# Substitutions in a minibinder against a bacterial phosphoesterase

The target was a bacterial phosphoesterase.

Target sequence: MTRIGLISDTHGLLRPQALAALAGCAHIVHAGDIGDPAILDALARIAPVSAVRGNNDREPWAENVPEQLGFKVAGLRVHLLHEIAHLRLESLSPKPQVVIYGHSHKPLVERRDGLLYVNPGSAGPRRFRLPVSVAELLVDESGAPSARIIELVSD

Starting binder: GEEELAEVVRRADELVKKPPGASDEAWAKAAAALAKEAIQRAIDSSDKKQRRAFMREAYRLVVALYEKVGSPELLEKFYDALQPGYPAYSKSLQ

The predicted pose of the binder on its target:
């Protein structure tokens, strides 16, 4: 069982509880609105990081962070982008098995048309009535992915 | 400024190596205290680049604490020692 950590919308804050939840992951995915490049540095000490920038990541440090990213992890084809509305699935070849996104701060795990969609929610400062969360992608020995939301203790 | 950041970096470099023979409690207390200091300096910084540099050191120390501490009781004490640092930093971003 391979664990892949999913985090998004940190907006300049990386909570100790997020680090604890991500510890031991083989890889970490940041779905954007990072807010502070030090967050990427910290996550990279735990595991290799794949990241995209969000709509608020507009400073010069973010120029080296792509807007969308296709990659392979634990044998899975993953597509990563901040805003799901920008997904052009028909333009992706080969087709991804997992789509990871953020932006809405609303955690979601959904299977649709043979794909797994995951929004880990926001791990950053709490927005009114929305949870503070991360997620994990679990890949079993057959290569089948599943995901779960990990709600963090709120302030 | 730059001198204060350089000193925090130097102290963090020493602590993340976790000196041989140091008790876990003494080491964790020192690392948490420095992380809290770095967070406070980030809160007090008017310069975004310097603020982020201090937070980088705080995050580095917190990661080291989670990786190297073997006692649930000690982890709880470390978490307590960082309060109210992270809540105050979170508020400063809003």
């Amino acid at each position: 069982m391979t664990r892949i950590g999913l985090i998004s919308d940190t907006h300049g804050l990386l909570r100790p509880q997020a680090l604890a939840a991500l510890a031991g992951c083989a890889h970490i995915v940041h779905a954007g609105d990072i807010g502070d490049p030090a967050i990427l540095d910290a996550l990279a000490r735990i595991a290799p990081v794949s990241a995209v920038r969000g709509n608020n990541d507009r400073e010069p440090w973010a120029e080296n962070v792509p807007e969308q990213l296709g990659f392979k992890v634990a044998g899975l084809r993953v597509h990563l982008l901040h805003e799901i509305a920008h997904l052009r699935l028909e333009s992706l070849s080969p087709k991804p098995q997992v789509v990871i996104y953020g932006h809405s701060h609303k955690p979601l795990v959904e299977r649709r048309d043979g794909l797994l969609y995951v929004n880990p929610g926001s791990a950053g400062p709490r927005r009114f009535r929305l949870p503070v969360s991360v997620a994990e992608l679990l890949v079993d020995e057959s290569g089948a992915p599943s995901a779960r939301i990990i709600e963090l203790v709120s302030d | 400024g730059e001198e204060e950041l350089a000193e925090v970096v130097r102290r963090a470099d020493e602590l993340v190596k976790k000196p041989p023979g140091a008790s876990d409690e003494a080491w964790a207390k020192a690392a948490a205290a420095l992380a809290k200091e770095a967070i406070q300096r980030a809160i007090d910084s008017s310069d975004k680049k310097q603020r982020r540099a201090f937070m980088r050191e705080a995050y580095r120390l917190v990661v080291a604490l989670y990786e190297k501490v073997g006692s649930p009781e000690l982890l709880e004490k470390f978490y307590d020692a960082l309060q109210p640092g992270y809540p105050a930093y979170s508020k400063s971003l809003q």

All structures and changes in binding described here were predicted by computation, not measured.

## 1. Binder positions 52, 66 and 79

The combination p.Arg52Ile + p.Tyr66Arg + p.Tyr79Ser made predicted binding much weaker. In the starting binder, the first template, Arg52 formed salt bridges with target Asp36 and Glu59, Tyr66 lay against target Ala20, and Tyr79 covered target Pro16 and Gln17. The mutant gave up these side chains together and could not be placed reliably, leaving their individual roles unresolved.

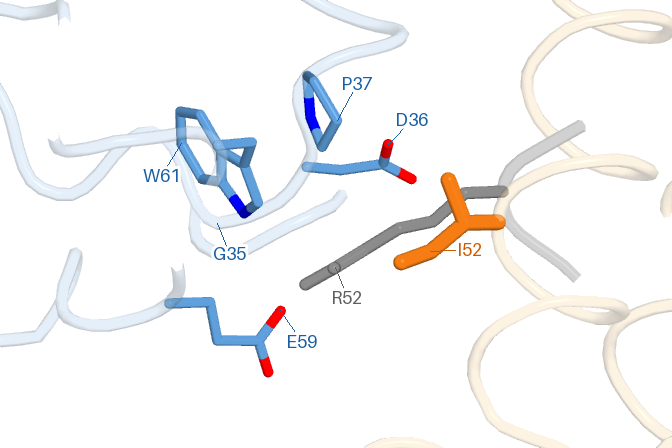
The p.Arg52Ile substitution near target Gly35, Asp36, Pro37 and Glu59, with the old side chain gray, the new one orange and target residues blue. Here and below, any dashes link polar atoms that lie close in one sampled model; the text goes by what most predictions agree on, which may be fewer bonds.

## 2. Binder positions 55 and 89

Applied to the template, p.Met55Gln + p.Tyr89Lys was predicted to be highly detrimental to binding. Binder Met55 in helix 3 and Tyr89 in helix 4 had only grazed target Asp36, with Tyr89 also brushing Gly12. No dependable binding mode emerged, a loss that such faint contacts did not explain.

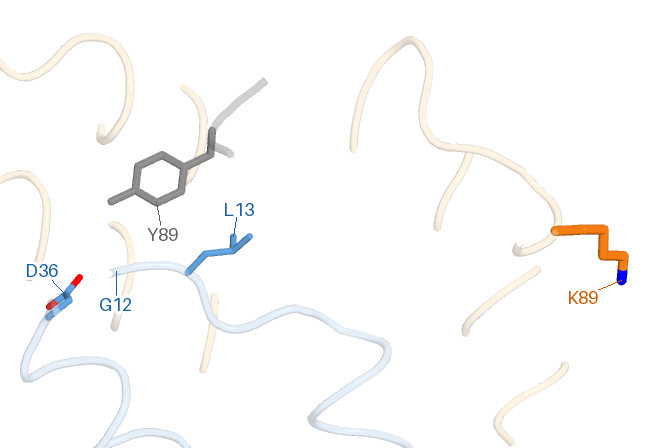
The p.Tyr89Lys substitution near target Gly12, Leu13 and Asp36, overlaid on the template's pose.

## 3. Binder position 86

Predicted affinity after p.Tyr86Glu stood far below that of the template. The binder's Tyr86, in helix 4, had rested on Leu13 in a target loop, and the mutant had no well-defined position on the target. A carboxylate was probably a poor replacement for a broad ring against this nonpolar side chain.

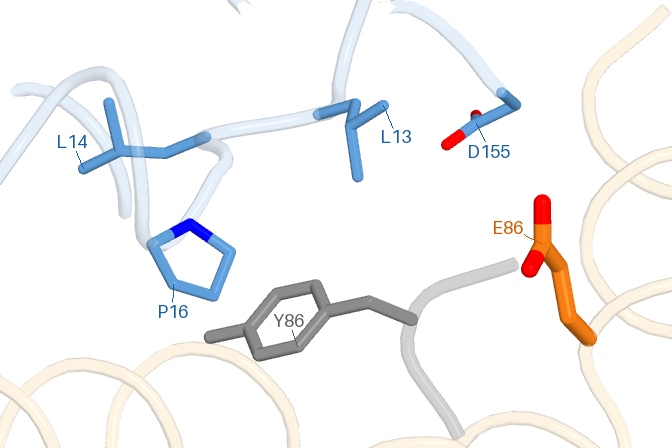
The p.Tyr86Glu substitution near target Leu13, Leu14 and Pro16, overlaid on the template's pose.

## 4. Binder positions 48 and 90

The pair p.Lys48Glu + p.Ser90Pro greatly weakened modelled binding. Binder Lys48 had formed a salt bridge with target Glu59, while Ser90 had skimmed target Pro125. The mutant's placement was uncertain. Charge reversal could have turned attraction into repulsion, and proline could have distorted helix 4, but the effects were not separated.

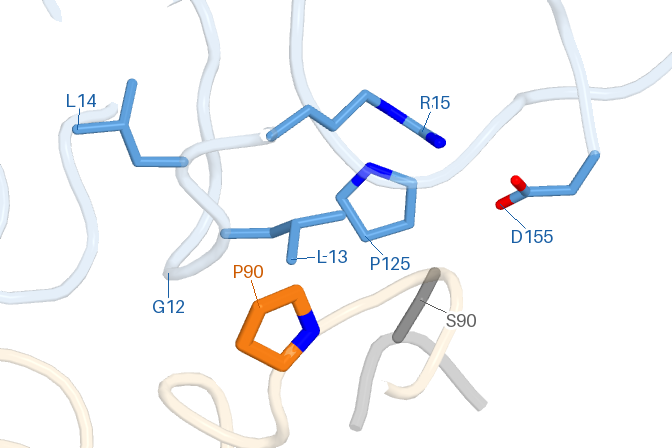
The p.Ser90Pro substitution near target Leu13, Arg15 and Pro125, overlaid on the template's pose.

## 5. Binder position 52

On its own, p.Arg52Asn was predicted to be detrimental to binding. From helix 3, binder Arg52 had paired with target Asp36 and Glu59, hydrogen-bonded to the Gly35 backbone and leaned on Pro37. Asparagine kept only a contact with Asp36, apparently being too short to span this patch.

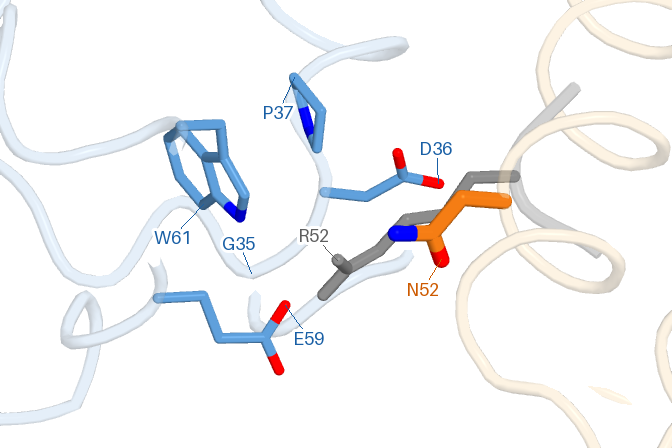
The p.Arg52Asn substitution beside target Gly35, Asp36, Pro37 and Glu59.

## 6. Binder position 59

Modelled affinity after p.Tyr59Met fell far below the template's. The binder's Tyr59, in helix 3, had nestled among target Leu14, Ala38 and Ile39, whereas the mutant found no reliable fit. Hydrophobicity alone seemed insufficient here, perhaps because methionine lacked both the rigid ring and the hydroxyl.

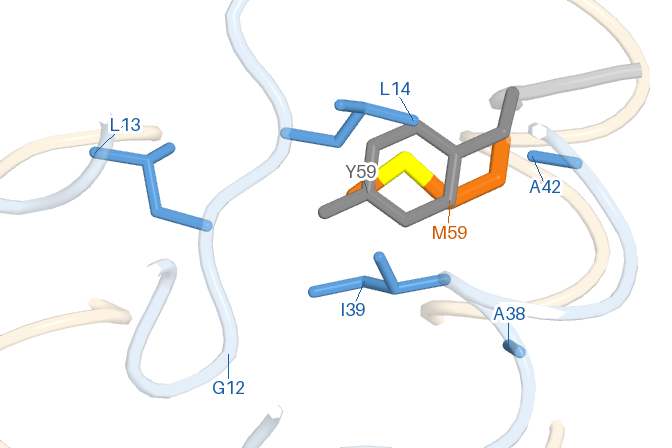
The p.Tyr59Met substitution among target Leu14, Ala38, Ile39 and Ala42.

## 7. Binder position 66

The substitution p.Tyr66Phe made predicted binding stronger. Tyrosine at this helix 3 position had touched target Ala20, and phenylalanine reached Leu19 as well. Removing the hydroxyl probably let the ring settle against this nonpolar face of a target helix. Elsewhere, binder Tyr86 gained contact with target Arg15, while binder Arg52 lost its salt bridge to Asp36. This mutant became the template.

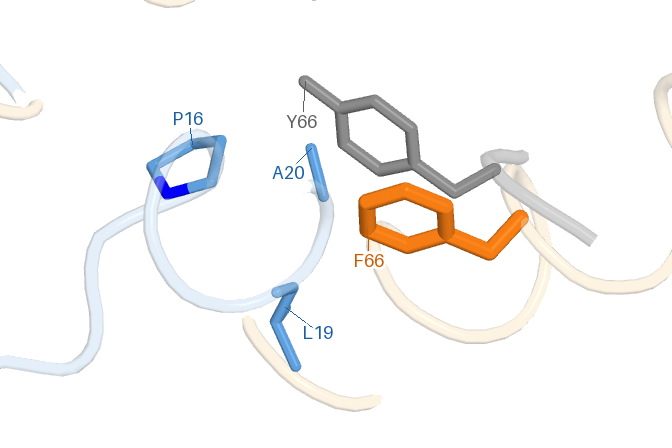
The p.Tyr66Phe substitution beside target Pro16, Leu19 and Ala20.

## 8. Binder position 66

Applied to the new template, p.Phe66Met was predicted to be roughly neutral for binding. Methionine kept target Leu19 and exchanged Ala20 for Ala23 and Ile46, while binder Val63 and Tyr86 lost touch with target Ala42 and Arg15, respectively. The site appeared to accept a flexible nonpolar chain as readily as a ring. The template retained Phe66.

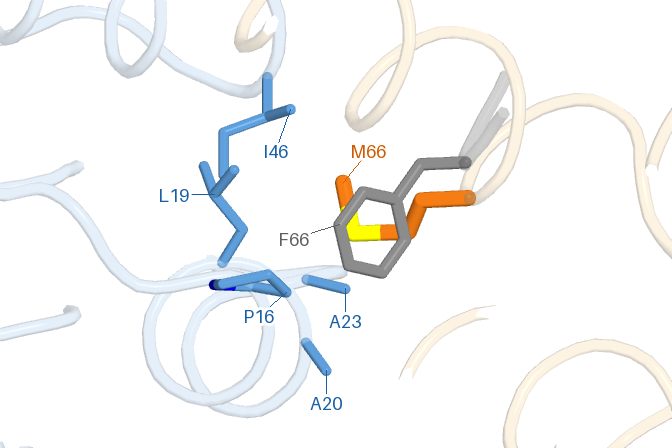
The p.Phe66Met substitution among target Leu19, Ala20, Ala23 and Ile46.

## 9. Binder positions 66 and 90

Computed affinity after p.Phe66Tyr + p.Ser90Ile stood far below that of the template. The restored binder Tyr66 touched target Ala20 and Ala23 but lost Leu19. Binder Ile90 pressed against target Leu13 and Pro125, which serine had only brushed, and binder Tyr86 parted from target Arg15. The reversion undid an earlier gain, but its share of this loss was unknown.

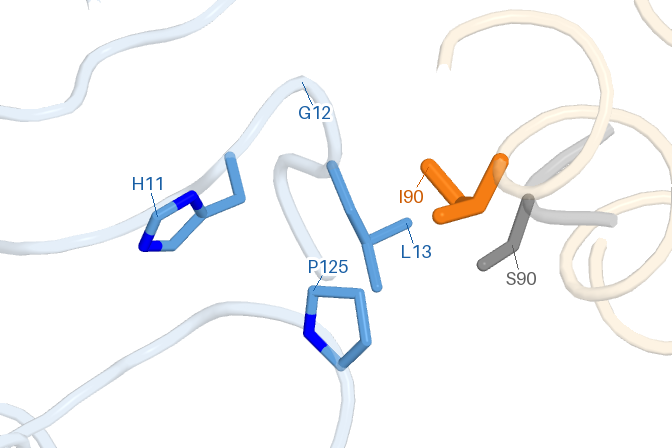
The p.Ser90Ile substitution near target Gly12, Leu13 and Pro125, with the template overlaid on the mutant's pose.

## 10. Binder positions 59, 66 and 90

Together, p.Tyr59Asp + p.Phe66Tyr + p.Ser90Ala made predicted binding much weaker. In this template, binder Tyr59 supplemented its nonpolar contacts with hydrogen bonds to the backbone of target Gly12 and Leu14. Aspartate offered neither its reach nor its ring and was a plausible cause. However, the mutant could not be positioned with confidence, and the other substitutions may have contributed.

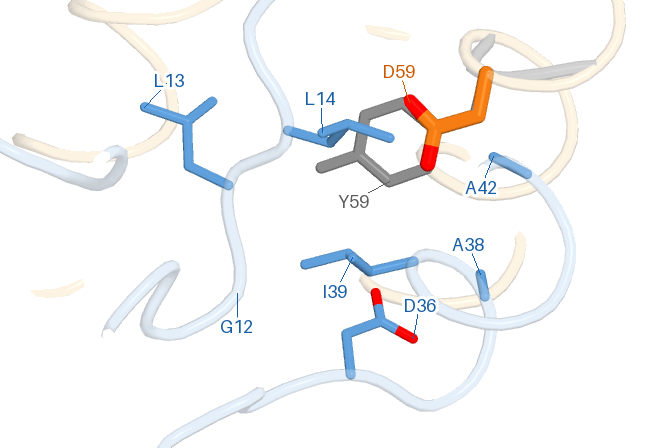
The p.Tyr59Asp substitution near target Gly12, Leu14, Ala38 and Ile39, overlaid on the template's pose.

## 11. Binder position 79

For binding the target, p.Tyr79Ile was predicted to be about neutral. Isoleucine in helix 4 preserved tyrosine's contact with target Pro16 and added Gln17, and binder Pro87 came against target Asp155. Covering Pro16 did not seem to require an aromatic ring. The template was unchanged.

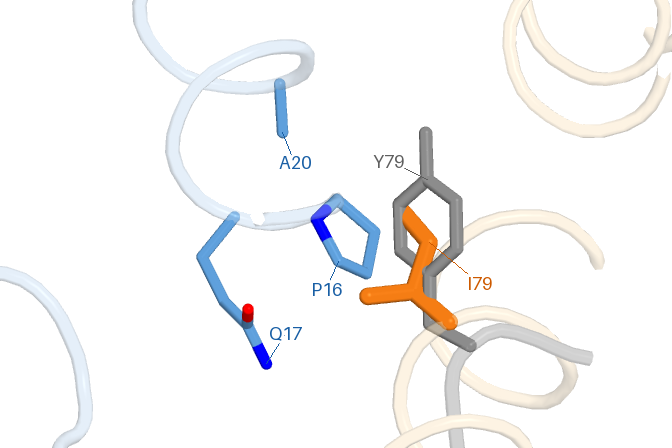
The p.Tyr79Ile substitution beside target Pro16, Gln17 and Ala20.

## 12. Binder position 59

Predicted affinity after p.Tyr59Trp lay far below the template's. Binder Trp59 kept tyrosine's nonpolar partners and its hydrogen bond to target Leu14, and spread onto Gly12, Leu13 and Asp36, but lost the hydrogen bond to the Gly12 backbone. Further contacts appeared elsewhere, so the extent of contact did not explain the result. Taken with the methionine mutant, it suggested a site closely matched to tyrosine's shape and hydroxyl.

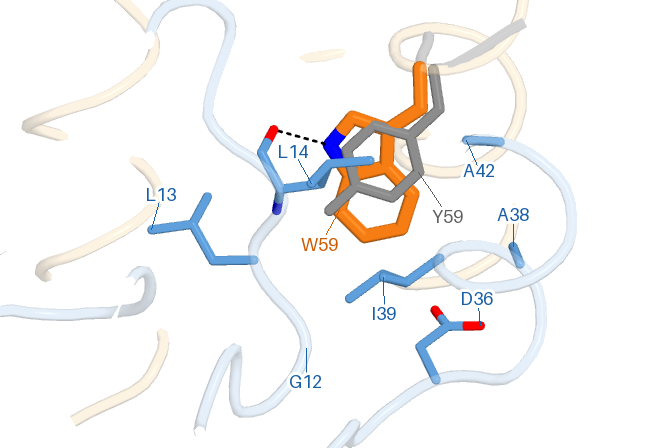
The p.Tyr59Trp substitution among target Gly12, Leu13, Leu14, Asp36 and Ile39.

## 13. Binder position 90

By itself, p.Ser90Ile made modelled binding much weaker. Binder Ser90 had sat lightly against target Leu13, Arg15, Pro125 and Arg126. Isoleucine engaged only the leucine and proline, and binder Tyr86 again lost target Arg15. A branched nonpolar group probably suited this arginine-flanked site poorly, and could have accounted for the loss in mutant 9.

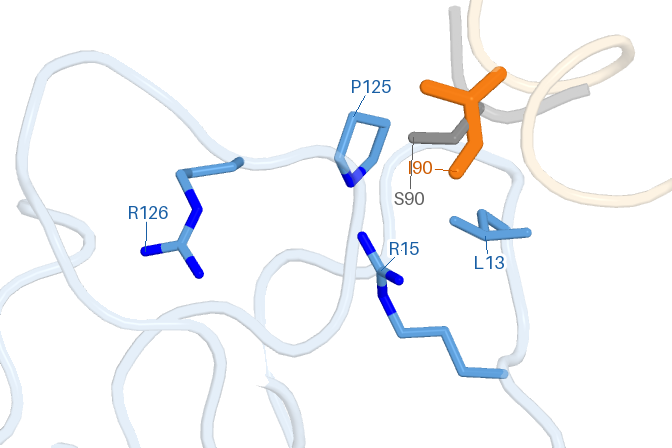
The p.Ser90Ile substitution among target Leu13, Arg15, Pro125 and Arg126.

## 14. Binder positions 52, 79 and 90

Applied together, p.Arg52Trp + p.Tyr79Ile + p.Ser90Glu were predicted to be beneficial for binding. Binder Trp52 traded arginine's polar bonds for a broad contact across target Asp36, Pro37, Glu59 and Trp61, while Ile79 stayed on target Pro16. Binder Glu90 lay along target Leu13 and Pro125, formed a salt bridge with Arg15 and hydrogen-bonded to the Arg126 backbone.

Since p.Tyr79Ile alone had been neutral, the gain probably came from position 52, position 90 or both. The mutant became the template, although its Arg60 now sat close to the like charge of target Arg45.

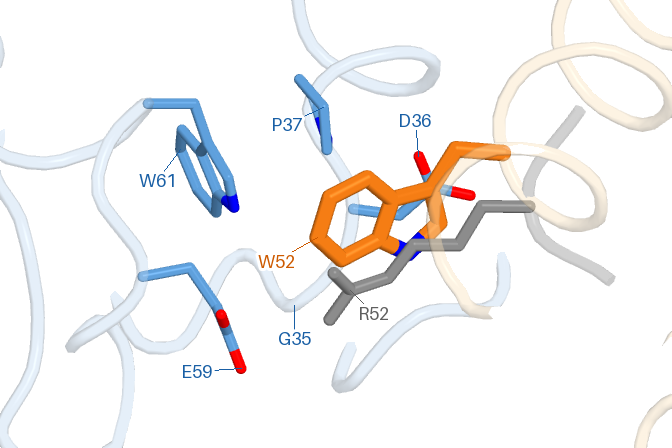
The p.Arg52Trp substitution beside target Asp36, Pro37, Glu59 and Trp61.

## 15. Binder positions 60 and 87

Computed affinity after p.Arg60Ala + p.Pro87Lys stood above that of the template. Binder Ala60, in helix 3, still touched target Arg45 but no longer brought a positive charge to it, and binder Arg56 gained contact with target Asp41. Neither proline nor lysine at binder position 87 engaged the target consistently. Relief of repulsion was a plausible explanation, though an effect of replacing proline in helix 4 could not be excluded. Both substitutions were carried forward.

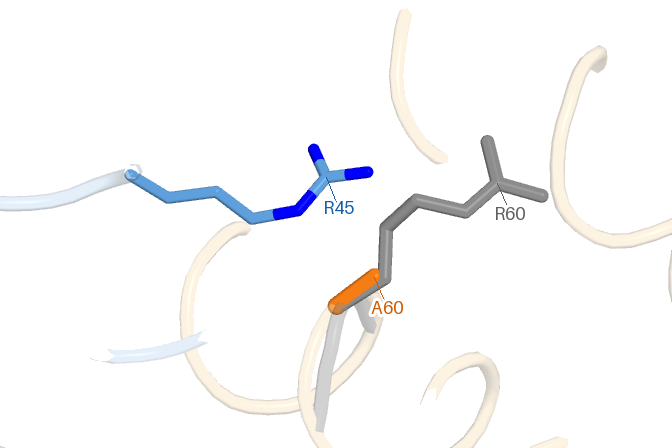
The p.Arg60Ala substitution beside target Arg45.

## 16. Binder positions 90 and 93

The pair p.Glu90Met + p.Leu93Val made predicted binding much weaker. Binder Met90 maintained contact with target Leu13 and Pro125 but lost the bonds to Arg15 and Arg126. Binder Val93, shorter than leucine, no longer held target Gly12 and Leu13. Either loss could have mattered, and the first echoed the poor showing of nonpolar isoleucine at position 90.

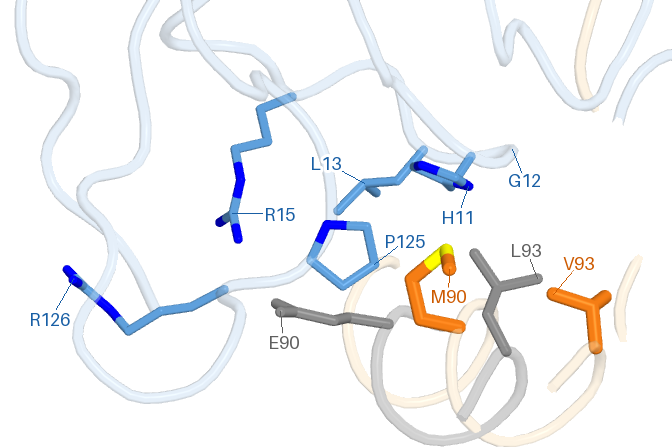
The substitutions p.Glu90Met + p.Leu93Val near target Gly12, Leu13, Arg15, Pro125 and Arg126.

## 17. Binder position 67

In this template, p.Glu67Gln was predicted to be essentially neutral for binding. Binder Glu67, in helix 3, had made only glancing contact with target Arg45, whereas glutamine hydrogen-bonded to its backbone. The new bond may have merely offset a lost charge attraction. The template kept Glu67.

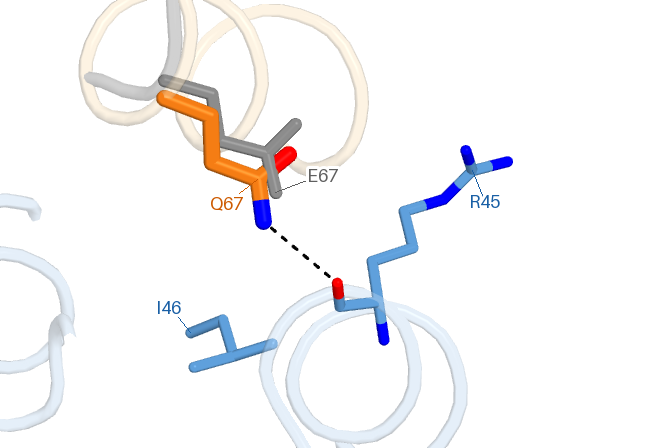
The p.Glu67Gln substitution near target Arg45 and Ile46.

## 18. Binder positions 52, 66 and 93

Modelled affinity after p.Trp52Val + p.Phe66Trp + p.Leu93Gln stood far below the template's. Binder Val52 reached only target Asp36, as asparagine had. Binder Trp66 kept target Leu19 and Ala20 but lost Pro16, and Gln93 made no lasting contact. A new hydrogen bond from binder Gln83 to target Gln17 evidently did not compensate. With coverage shrinking at all the substituted sites, no single cause could be assigned.

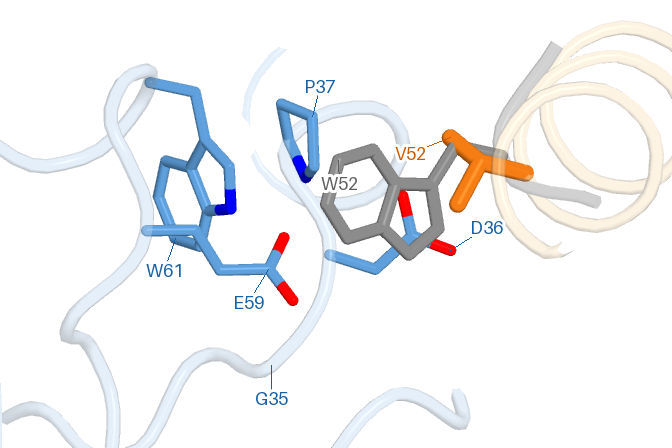
The p.Trp52Val substitution beside target Asp36, Pro37, Glu59 and Trp61.

## What the predictions favored

The best design was mutant 15, which had a confidently modelled interface and was predicted to bind far better than the starting binder. It carried p.Arg52Trp + p.Arg60Ala + p.Tyr66Phe + p.Tyr79Ile + p.Pro87Lys + p.Ser90Glu.

Final binder: GEEELAEVVRRADELVKKPPGASDEAWAKAAAALAKEAIQRAIDSSDKKQRWAFMREAYALVVALFEKVGSPELLEKFIDALQPGYKAYEKSLQ

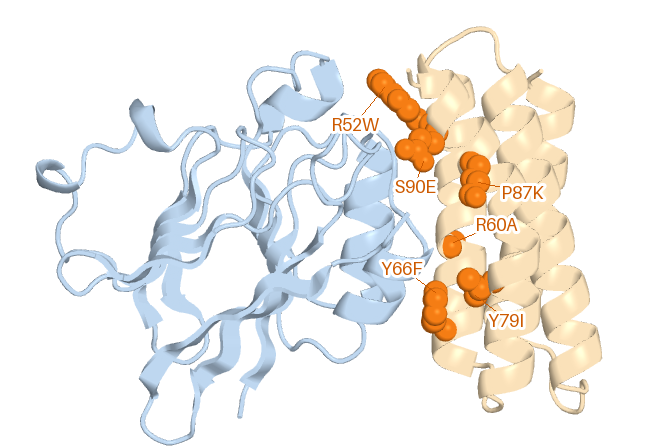
The final complex, with the target pale blue, the binder pale orange and side chains that differ from the start as orange spheres.

Along binder helix 3, the predictions favored tyrosine at 59, seated among target Leu14, Ala38 and Ile39 and bonded to the loop backbone. Position 66 called for phenylalanine or methionine against target Leu19, which binder Val62 and Val63 also covered. Position 52 suited a large side chain, tryptophan or arginine, spanning target Asp36 to Glu59. The best design also paired Lys48 with target Glu59 and placed a small, uncharged residue at 60 opposite target Arg45.

Along helix 4, the models favored tyrosine at 86 over target Leu13 and accepted tyrosine or isoleucine at 79 over target Pro16. Glutamate at 90, facing target Arg15 and Arg126, and leucine at 93, against target Gly12 and Leu13, were supported only by combined substitutions.

The predictions argued against replacing Tyr59, shortening residue 52, or introducing a hydroxyl at 66, an acid at 86 or a bulky nonpolar group at 90. More tentatively, they disfavored a positive charge facing target Arg45. Matching the local shape and charge appeared to count for more than adding contacts.